User: The target is a transcriptional repressor from an Oceanospirillaceae bacterium.

Target sequence: MKDAASLKLGRLLQLVRSIESELDIQSLSKAEKVLFTSIIDLFPDPHAAVSLTEILSHPDVESMPQATVYRCLRELQLKKLIRHEGSRGSGIYKLA

Starting minibinder: SKMIRILKAAQKTLRKLRLLAVALKRRAAMYIAEAEEEGTEEGAKFAREQRKEGRRLDRIEVRIKNLQKEVKEFLEEVEEAEAAAANQ

The predicted pose of the binder on its target:
């Protein structure tokens, strides 16, 4: 039996899950989704930049093989979800 | 408490979803610019589809903002109720 507060919590969580579903990017592999959500987790705001070092240190990325991480970074850039900032070879990334 | 922890996790999730929506809106804008630069009917059609996606994302962003407000208000309400109970 749920009380009024529990029912309100359930409604709010359902709305969050609905939005998650509506923003799901079907063209991404599982690894690409893990990497992208981890990168988003690192941004304090939409104009921030993150370093490759910060990305590789994220708990959900640390366990990924580095070759997979680099391949997924390239795919996210090709799909215009992130962009590389600055000179070639720098380790700085931003949202598109 | 458990409810407070869940609401705080929802706040964190909503912050991430808002940033995701921004990234997707920016991508749609880039696709529109590229498609219109082509000057073809195929490009124009694709640009119209991307404008619809942009409007969909705008509506989602509004829903996120509204939900962020609801979650914040509910979290404050729960915190106040728990503080009041602790003073008895």
């Amino acid at each position: 039996m749920k009380d009024a507060a529990s029912l309100k919590l359930g409604r709010l969580l359902q709305l969050v899950r609905s939005i998650e579903s509506e923003l799901d990017i079907q063209s991404l592999s599982k690894a690409e989704k893990v990497l992208f959500t981890s990168i988003i987790d690192l941004f304090p705001d939409p104009h921030a930049a993150v370093s490759l070092t910060e990305i590789l240190s994220h708990p959900d990325v640390e366990s990924m093989p580095q070759a997979t991480v680099y391949r997924c970074l390239r795919e996210l850039q090709l799909k215009k979800l992130i962009r590389h900032e600055g000179s070639r070879g720098s380790g700085i990334y931003k949202l598109a | 408490s458990k409810m407070i922890r869940i609401l705080k996790a929802a706040q964190k999730t909503l912050r991430k979803l808002r940033l995701l929506a921004v990234a997707l809106k920016r991508r749609a804008a880039m696709y529109i610019a590229e498609a219109e630069e082509e000057g073809t009917e195929e490009g124009a059609k694709f640009a119209r589809e991307q404008r619809k996606e942009g409007r969909r994302l705008d509506r989602i962003e509004v829903r996120i903002k509204n939900l962020q407000k609801e979650v914040k208000e509910f979290l404050e309400e729960v915190e106040e109720a728990e503080a009041a109970a602790a003073n008895q």

Advisor: Every structure and outcome here is computed, and none rests on a binding measurement.

User: Binder Leu19 lies against target Ile40, Phe43, Asp45, Pro46 and Leu95. What does Leu19→Ile do?

Advisor: It is predicted to be harmless, and the starting design remains the baseline. Isoleucine keeps all those contacts except Leu95, so this largely hydrophobic patch seems to accept either shape.

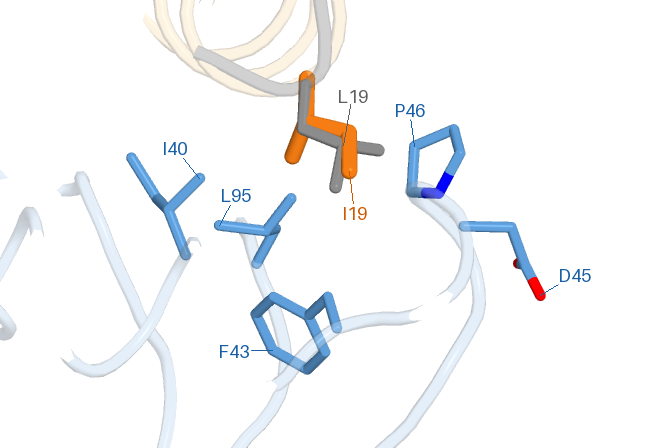
Leu19→Ile beside target Ile40, Phe43, Asp45, Pro46 and Leu95, with the old side chain gray, the new one orange and target residues blue. Throughout, dashed lines are the polar contacts of just the one model drawn; the text counts only contacts that most of the models share.

User: Binder Arg27 hydrogen-bonds to the backbone of target Lys79 and touches Lys80 and Leu81. What about Arg27→Gln?

Advisor: This mutation is predicted to be helpful and enters the baseline. Glutamine keeps the hydrogen bond and the Leu81 contact. The gain may come from removing a positive charge beside two target lysines.

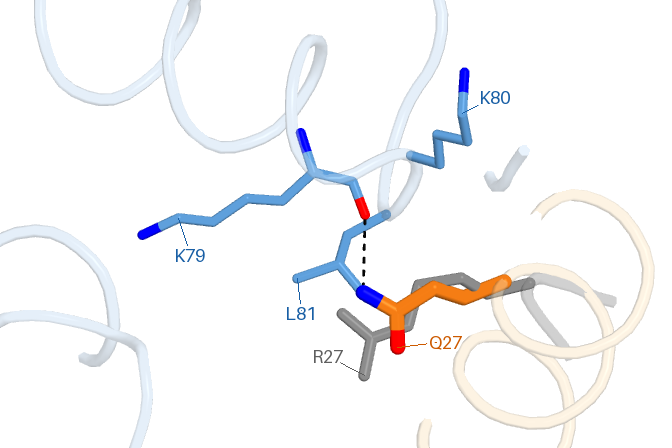
Arg27→Gln with target Lys79, Lys80 and Leu81.

User: And Phe74→Tyr, where the binder's ring rests on target Ala5, Lys8, Leu9 and Leu12?

Advisor: The prediction is a harmless swap, which is not kept. Tyrosine covers much the same surface and hydrogen-bonds to Ala5's backbone, without apparent benefit.

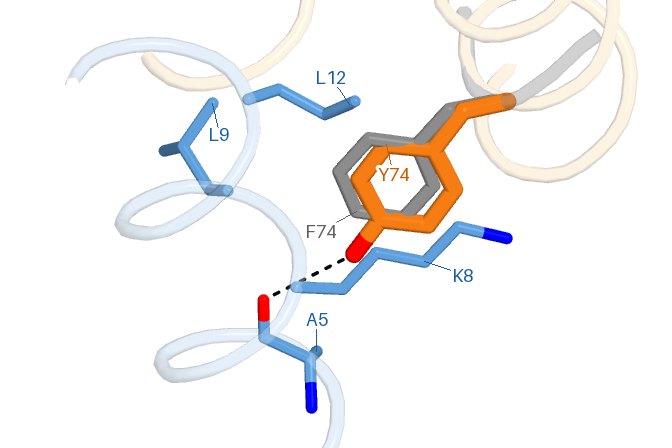
Phe74→Tyr with target Ala5, Lys8, Leu9 and Leu12.

User: In the baseline, binder Tyr31 touches target Lys80 and hydrogen-bonds to Lys79's backbone. How does Tyr31→Ala fare?

Advisor: It is predicted to be harmful, so tyrosine stays. Alanine makes no lasting target contact, probably being too short to replace either interaction.

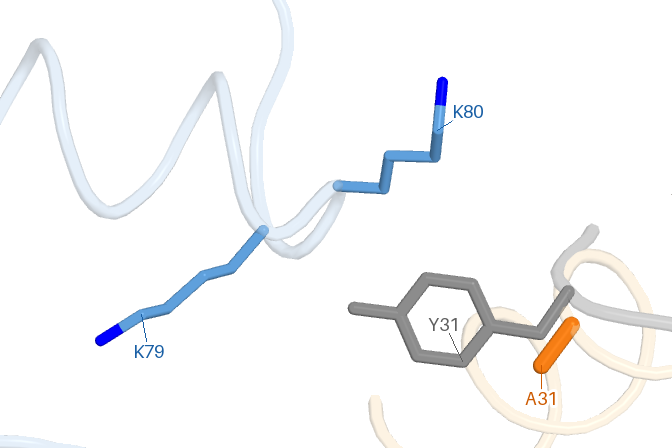
Tyr31→Ala with target Lys79 and Lys80.

User: Binder Thr13 touches target Val16, while binder Met30 meets target Lys80 and Ala96. What happens with Thr13→Arg plus Met30→Ile?

Advisor: Together they are predicted to be helpful, and both join the baseline. Arg13 keeps Val16 and adds a salt bridge to target Glu20, while Ile30 retains methionine's partners. The bridge could contribute, but neither mutation is tested alone.

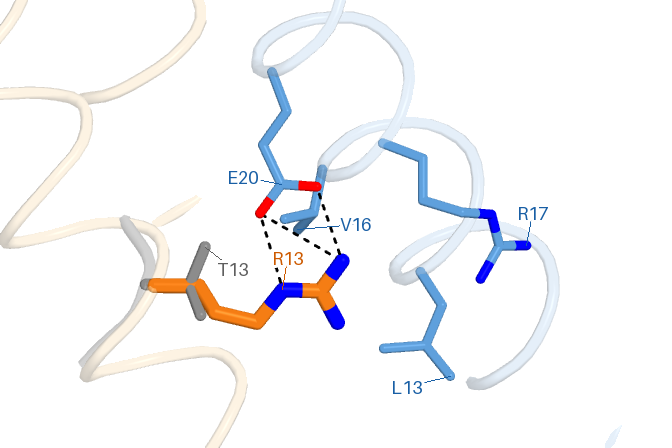
Thr13→Arg with target Leu13, Val16, Arg17 and Glu20.

User: With binder Arg13 on target Val16 and Glu20, what does Arg13→Tyr do?

Advisor: This variant is predicted to be very harmful and is dropped. Tyrosine touches both residues and hydrogen-bonds to Glu20, but the binder shifts, and its Lys16 loses its contact with target Ile40 and its bridge to Asp41. Perhaps a rigid, bulky ring cannot fit the original arrangement.

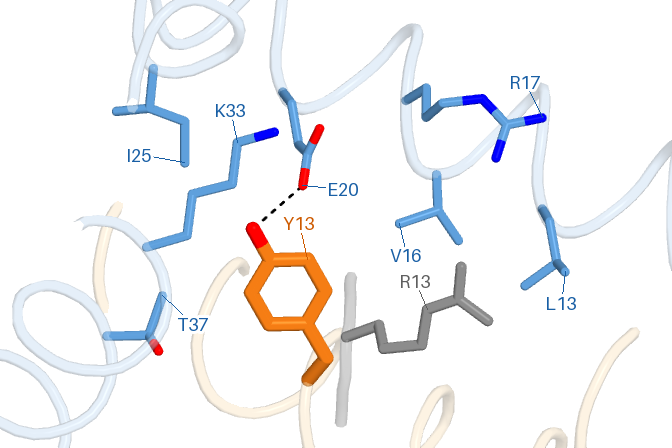
Arg13→Tyr with target Leu13, Val16, Arg17, Glu20, Ile25, Lys33 and Thr37.

User: What about Leu19→Ile with Leu20→Lys? Binder Leu19 touches target Ile40, Phe43, Asp45 and Pro46, and binder Leu20 touches target Leu23, Phe36 and Ile40.

Advisor: The pair is predicted to be helpful and becomes part of the baseline. Ile19 keeps the same partners. Lys20 lies along target Leu23, Ile25 and Ile40 and hydrogen-bonds to Leu23's backbone, while binder Lys12 gains a salt bridge to target Asp41. Leu19→Ile alone made no difference earlier, which points to lysine's greasy stem and polar tip, though Lys20 is never tried separately.

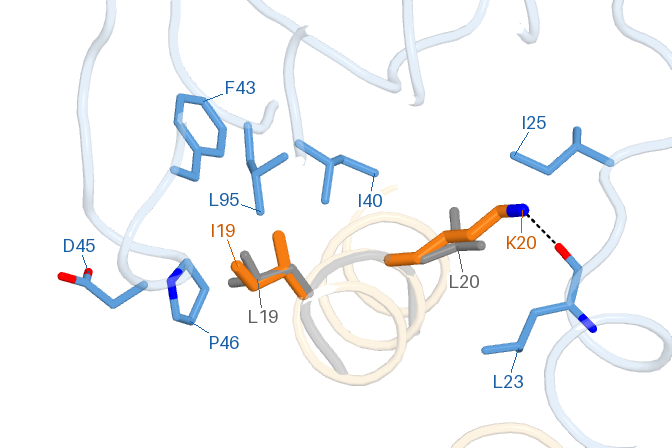
Leu19→Ile and Leu20→Lys with target Leu23, Ile25, Ile40, Phe43, Asp45, Pro46 and Leu95.

User: Binder Arg15 hydrogen-bonds to target Phe43's backbone, and binder Lys16 touches target Ile40 and pairs with Asp41. How do Arg15→Asn and Lys16→Arg fare?

Advisor: They are predicted to be harmless, and the baseline stands. Asn15 bonds to the backbone of target Pro44 instead, and Arg16 preserves lysine's contacts, suggesting either positive residue serves.

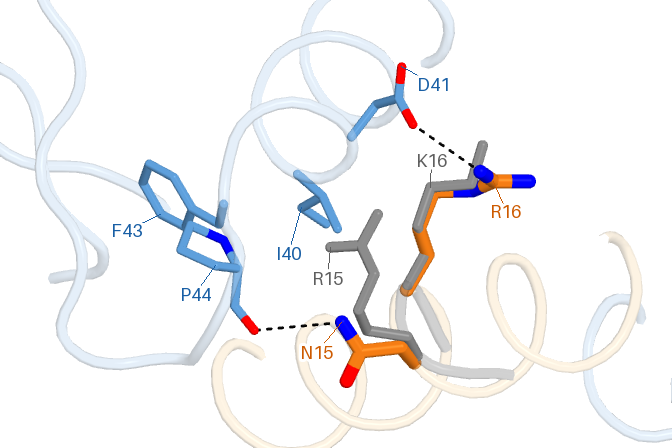
Arg15→Asn and Lys16→Arg with target Ile40, Asp41, Phe43 and Pro44.

User: Binder Leu7 rests on target Leu9. What of Leu7→Ile?

Advisor: A harmless change is predicted, and it is not adopted. Isoleucine only grazes Leu9, so close packing here appears dispensable.

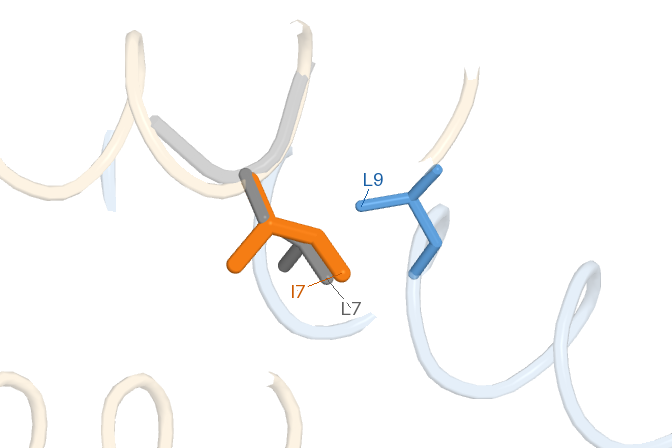
Leu7→Ile with target Leu9.

User: Binder Leu24 sits on target Leu23 and Ile25, and binder Arg63 touches target Ile19 and pairs with Glu22. What follows from Leu24→Pro with Arg63→Tyr?

Advisor: The combination is predicted to be severely harmful and is discarded. The binder shifts, Pro24 merely brushes target Leu78, and Tyr63 keeps Ile19 without the salt bridge. Proline disrupts helices, making it the likelier cause, though the effects are not separated.

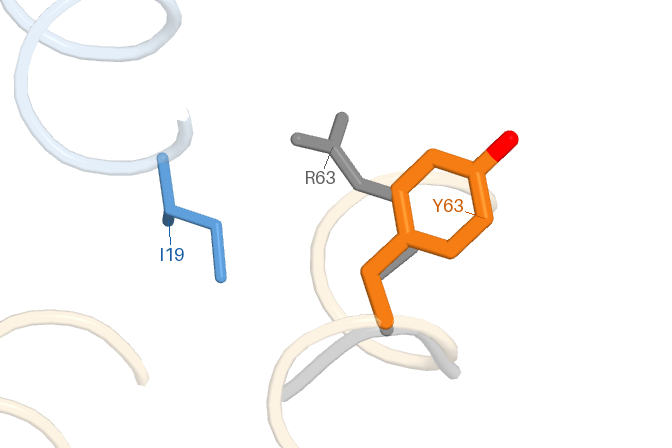
Arg63→Tyr with target Ile19, the old binder superimposed on the new pose.

User: And Leu24→Glu with Phe74→Met? Binder Leu24 contacts target Leu23 and Ile25, and binder Phe74 covers target Ala5, Lys8, Leu9 and Leu12.

Advisor: These are predicted to be very harmful, so neither is kept. Glu24 leaves its hydrophobic partners and hydrogen-bonds to target Ser27, while Met74 loses Leu12. Reduced hydrophobic packing at either site could be responsible.

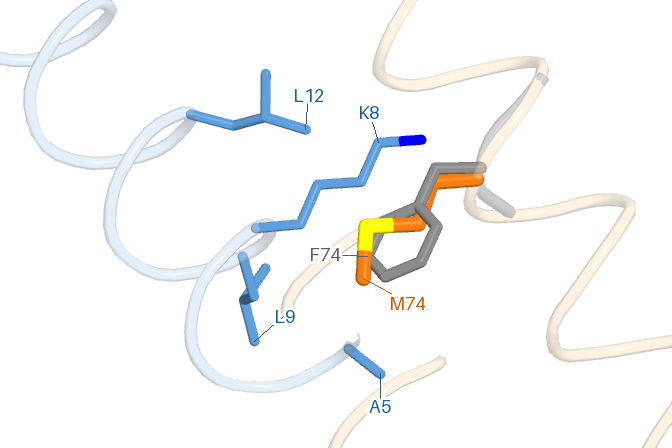
Phe74→Met with target Ala5, Lys8, Leu9 and Leu12, the old binder superimposed on the new pose.

User: Binder Arg26 hydrogen-bonds to target His47 and touches Leu95, while binder Ile60 meets target Leu23. What about Arg26→Glu with Ile60→Thr?

Advisor: The predicted effect is strongly harmful, and the baseline holds. Glu26 has no stable partner, whereas Thr60 still reaches Leu23. Losing arginine's contacts may be to blame, but so may threonine's smaller hydrophobic surface.

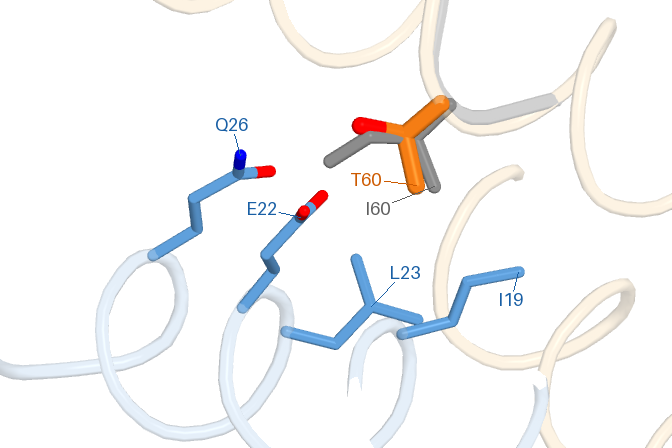
Ile60→Thr with target Ile19, Glu22, Leu23 and Gln26, the old binder superimposed on the new pose.

User: Binder Ala21 just grazes target Leu23. How does Ala21→Phe do?

Advisor: It is predicted to be harmless and is left out. The ring finds no consistent target contact, so its bulk apparently adds nothing.

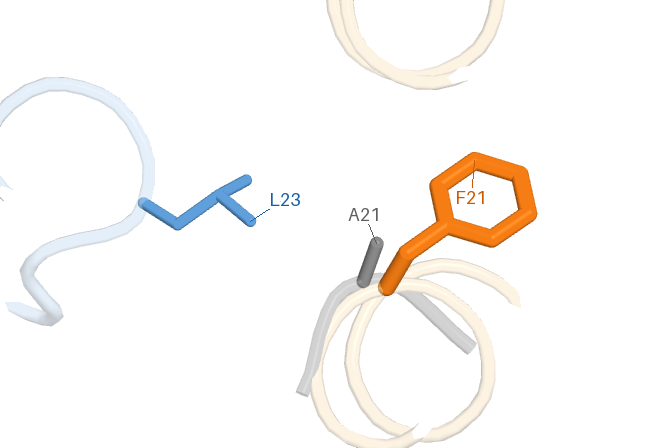
Ala21→Phe with target Leu23.

User: Binder Arg13 touches target Val16 and pairs with Glu20, and binder Arg15 bonds to target Phe43's backbone. What do Arg13→Glu and Arg15→Asn do?

Advisor: Both together are predicted to be harmless, leaving the baseline unchanged. Glu13 still touches Val16 and Glu20, despite the like charge, and Asn15 only skims target Phe43 and Pro44. The contacts do not explain this tolerance, but it suggests the Glu20 bridge is not essential.

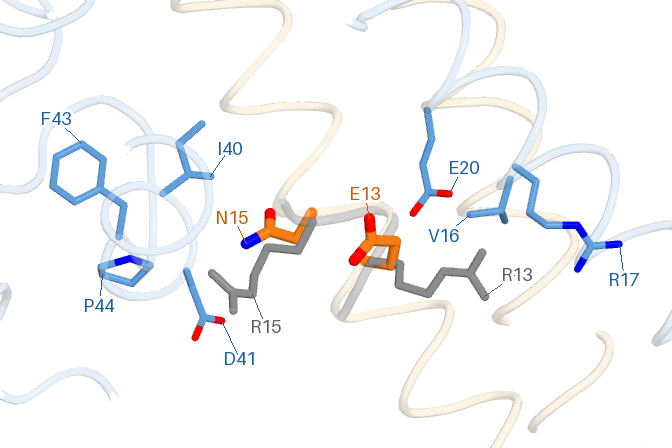
Arg13→Glu and Arg15→Asn with target Val16, Arg17, Glu20, Ile40, Asp41, Phe43 and Pro44.

User: What about Arg63→Phe with Leu67→Ile? Binder Arg63 meets target Ile19 and Glu22, and binder Leu67 lies on target Leu15 and Val16.

Advisor: This variant is also predicted to be harmless and is not retained. Phe63 packs against Leu15 and Ile19, Ile67 makes only faint contact, and binder Arg56 takes over the Glu22 bridge, possibly compensating. Tolerance of a ring at 63 casts further suspicion on the earlier proline.

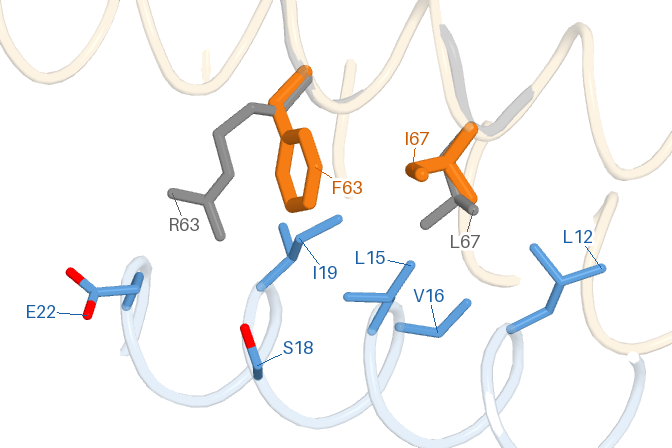
Arg63→Phe and Leu67→Ile with target Leu12, Leu15, Val16, Ser18, Ile19 and Glu22.

User: What does Leu24→Gly do to the binder's contact with target Leu23 and Ile25?

Advisor: On its own it is predicted to be very harmful, so leucine stays. Glycine makes no lasting target contact and may also loosen the helix. All three replacements at 24 lose this hydrophobic packing, which plausibly links their outcomes.

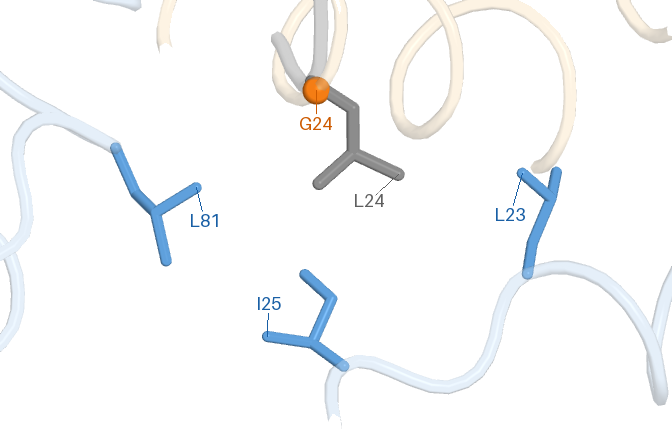
Leu24→Gly with target Leu23, Ile25 and Leu81.

User: Which design comes out best?

Advisor: The one carrying Thr13→Arg, Leu19→Ile, Leu20→Lys, Arg27→Gln and Met30→Ile. It is predicted to be far better than the start, with a confidently modelled interface.

Final sequence: SKMIRILKAAQKRLRKLRIKAVALKRQAAIYIAEAEEEGTEEGAKFAREQRKEGRRLDRIEVRIKNLQKEVKEFLEEVEEAEAAAANQ

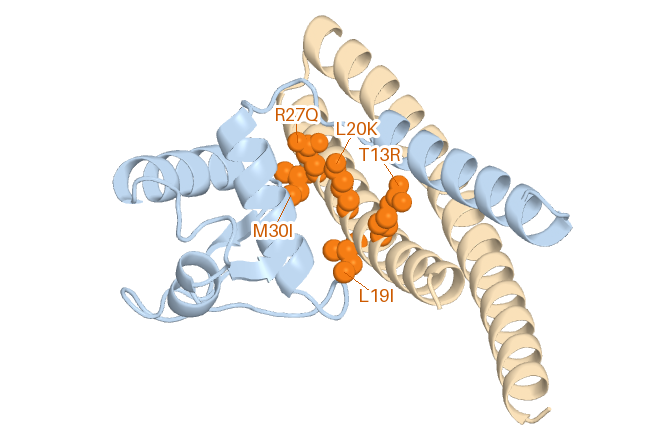
The final complex, with the target pale blue, the binder pale orange and the mutated side chains as orange spheres.

User: What does this target want from a binder?

Advisor: The predictions favor a hydrophobic center on the binder's first helix, with leucine at 24 against target Leu23 and Ile25, and leucine or isoleucine at 19 against target Ile40, Phe43 and Pro46. They also favor side chains that hydrogen-bond to the target's backbone: glutamine at 27 and tyrosine at 31 near Lys79, and probably lysine at 20 near Leu23.

Lysine or arginine at binder position 16 suits target Asp41, and phenylalanine or tyrosine at 74 suits the target's first helix. Binder Arg26 and Ile60 look worth keeping, though they are only tested together. Positions 7, 15, 21, 63 and 67 tolerate the swaps made in the harmless variants.

The predictions disfavor glycine, and probably proline or glutamate, at 24, as well as tyrosine at 13, alanine at 31 and arginine at 27 beside the target's lysines.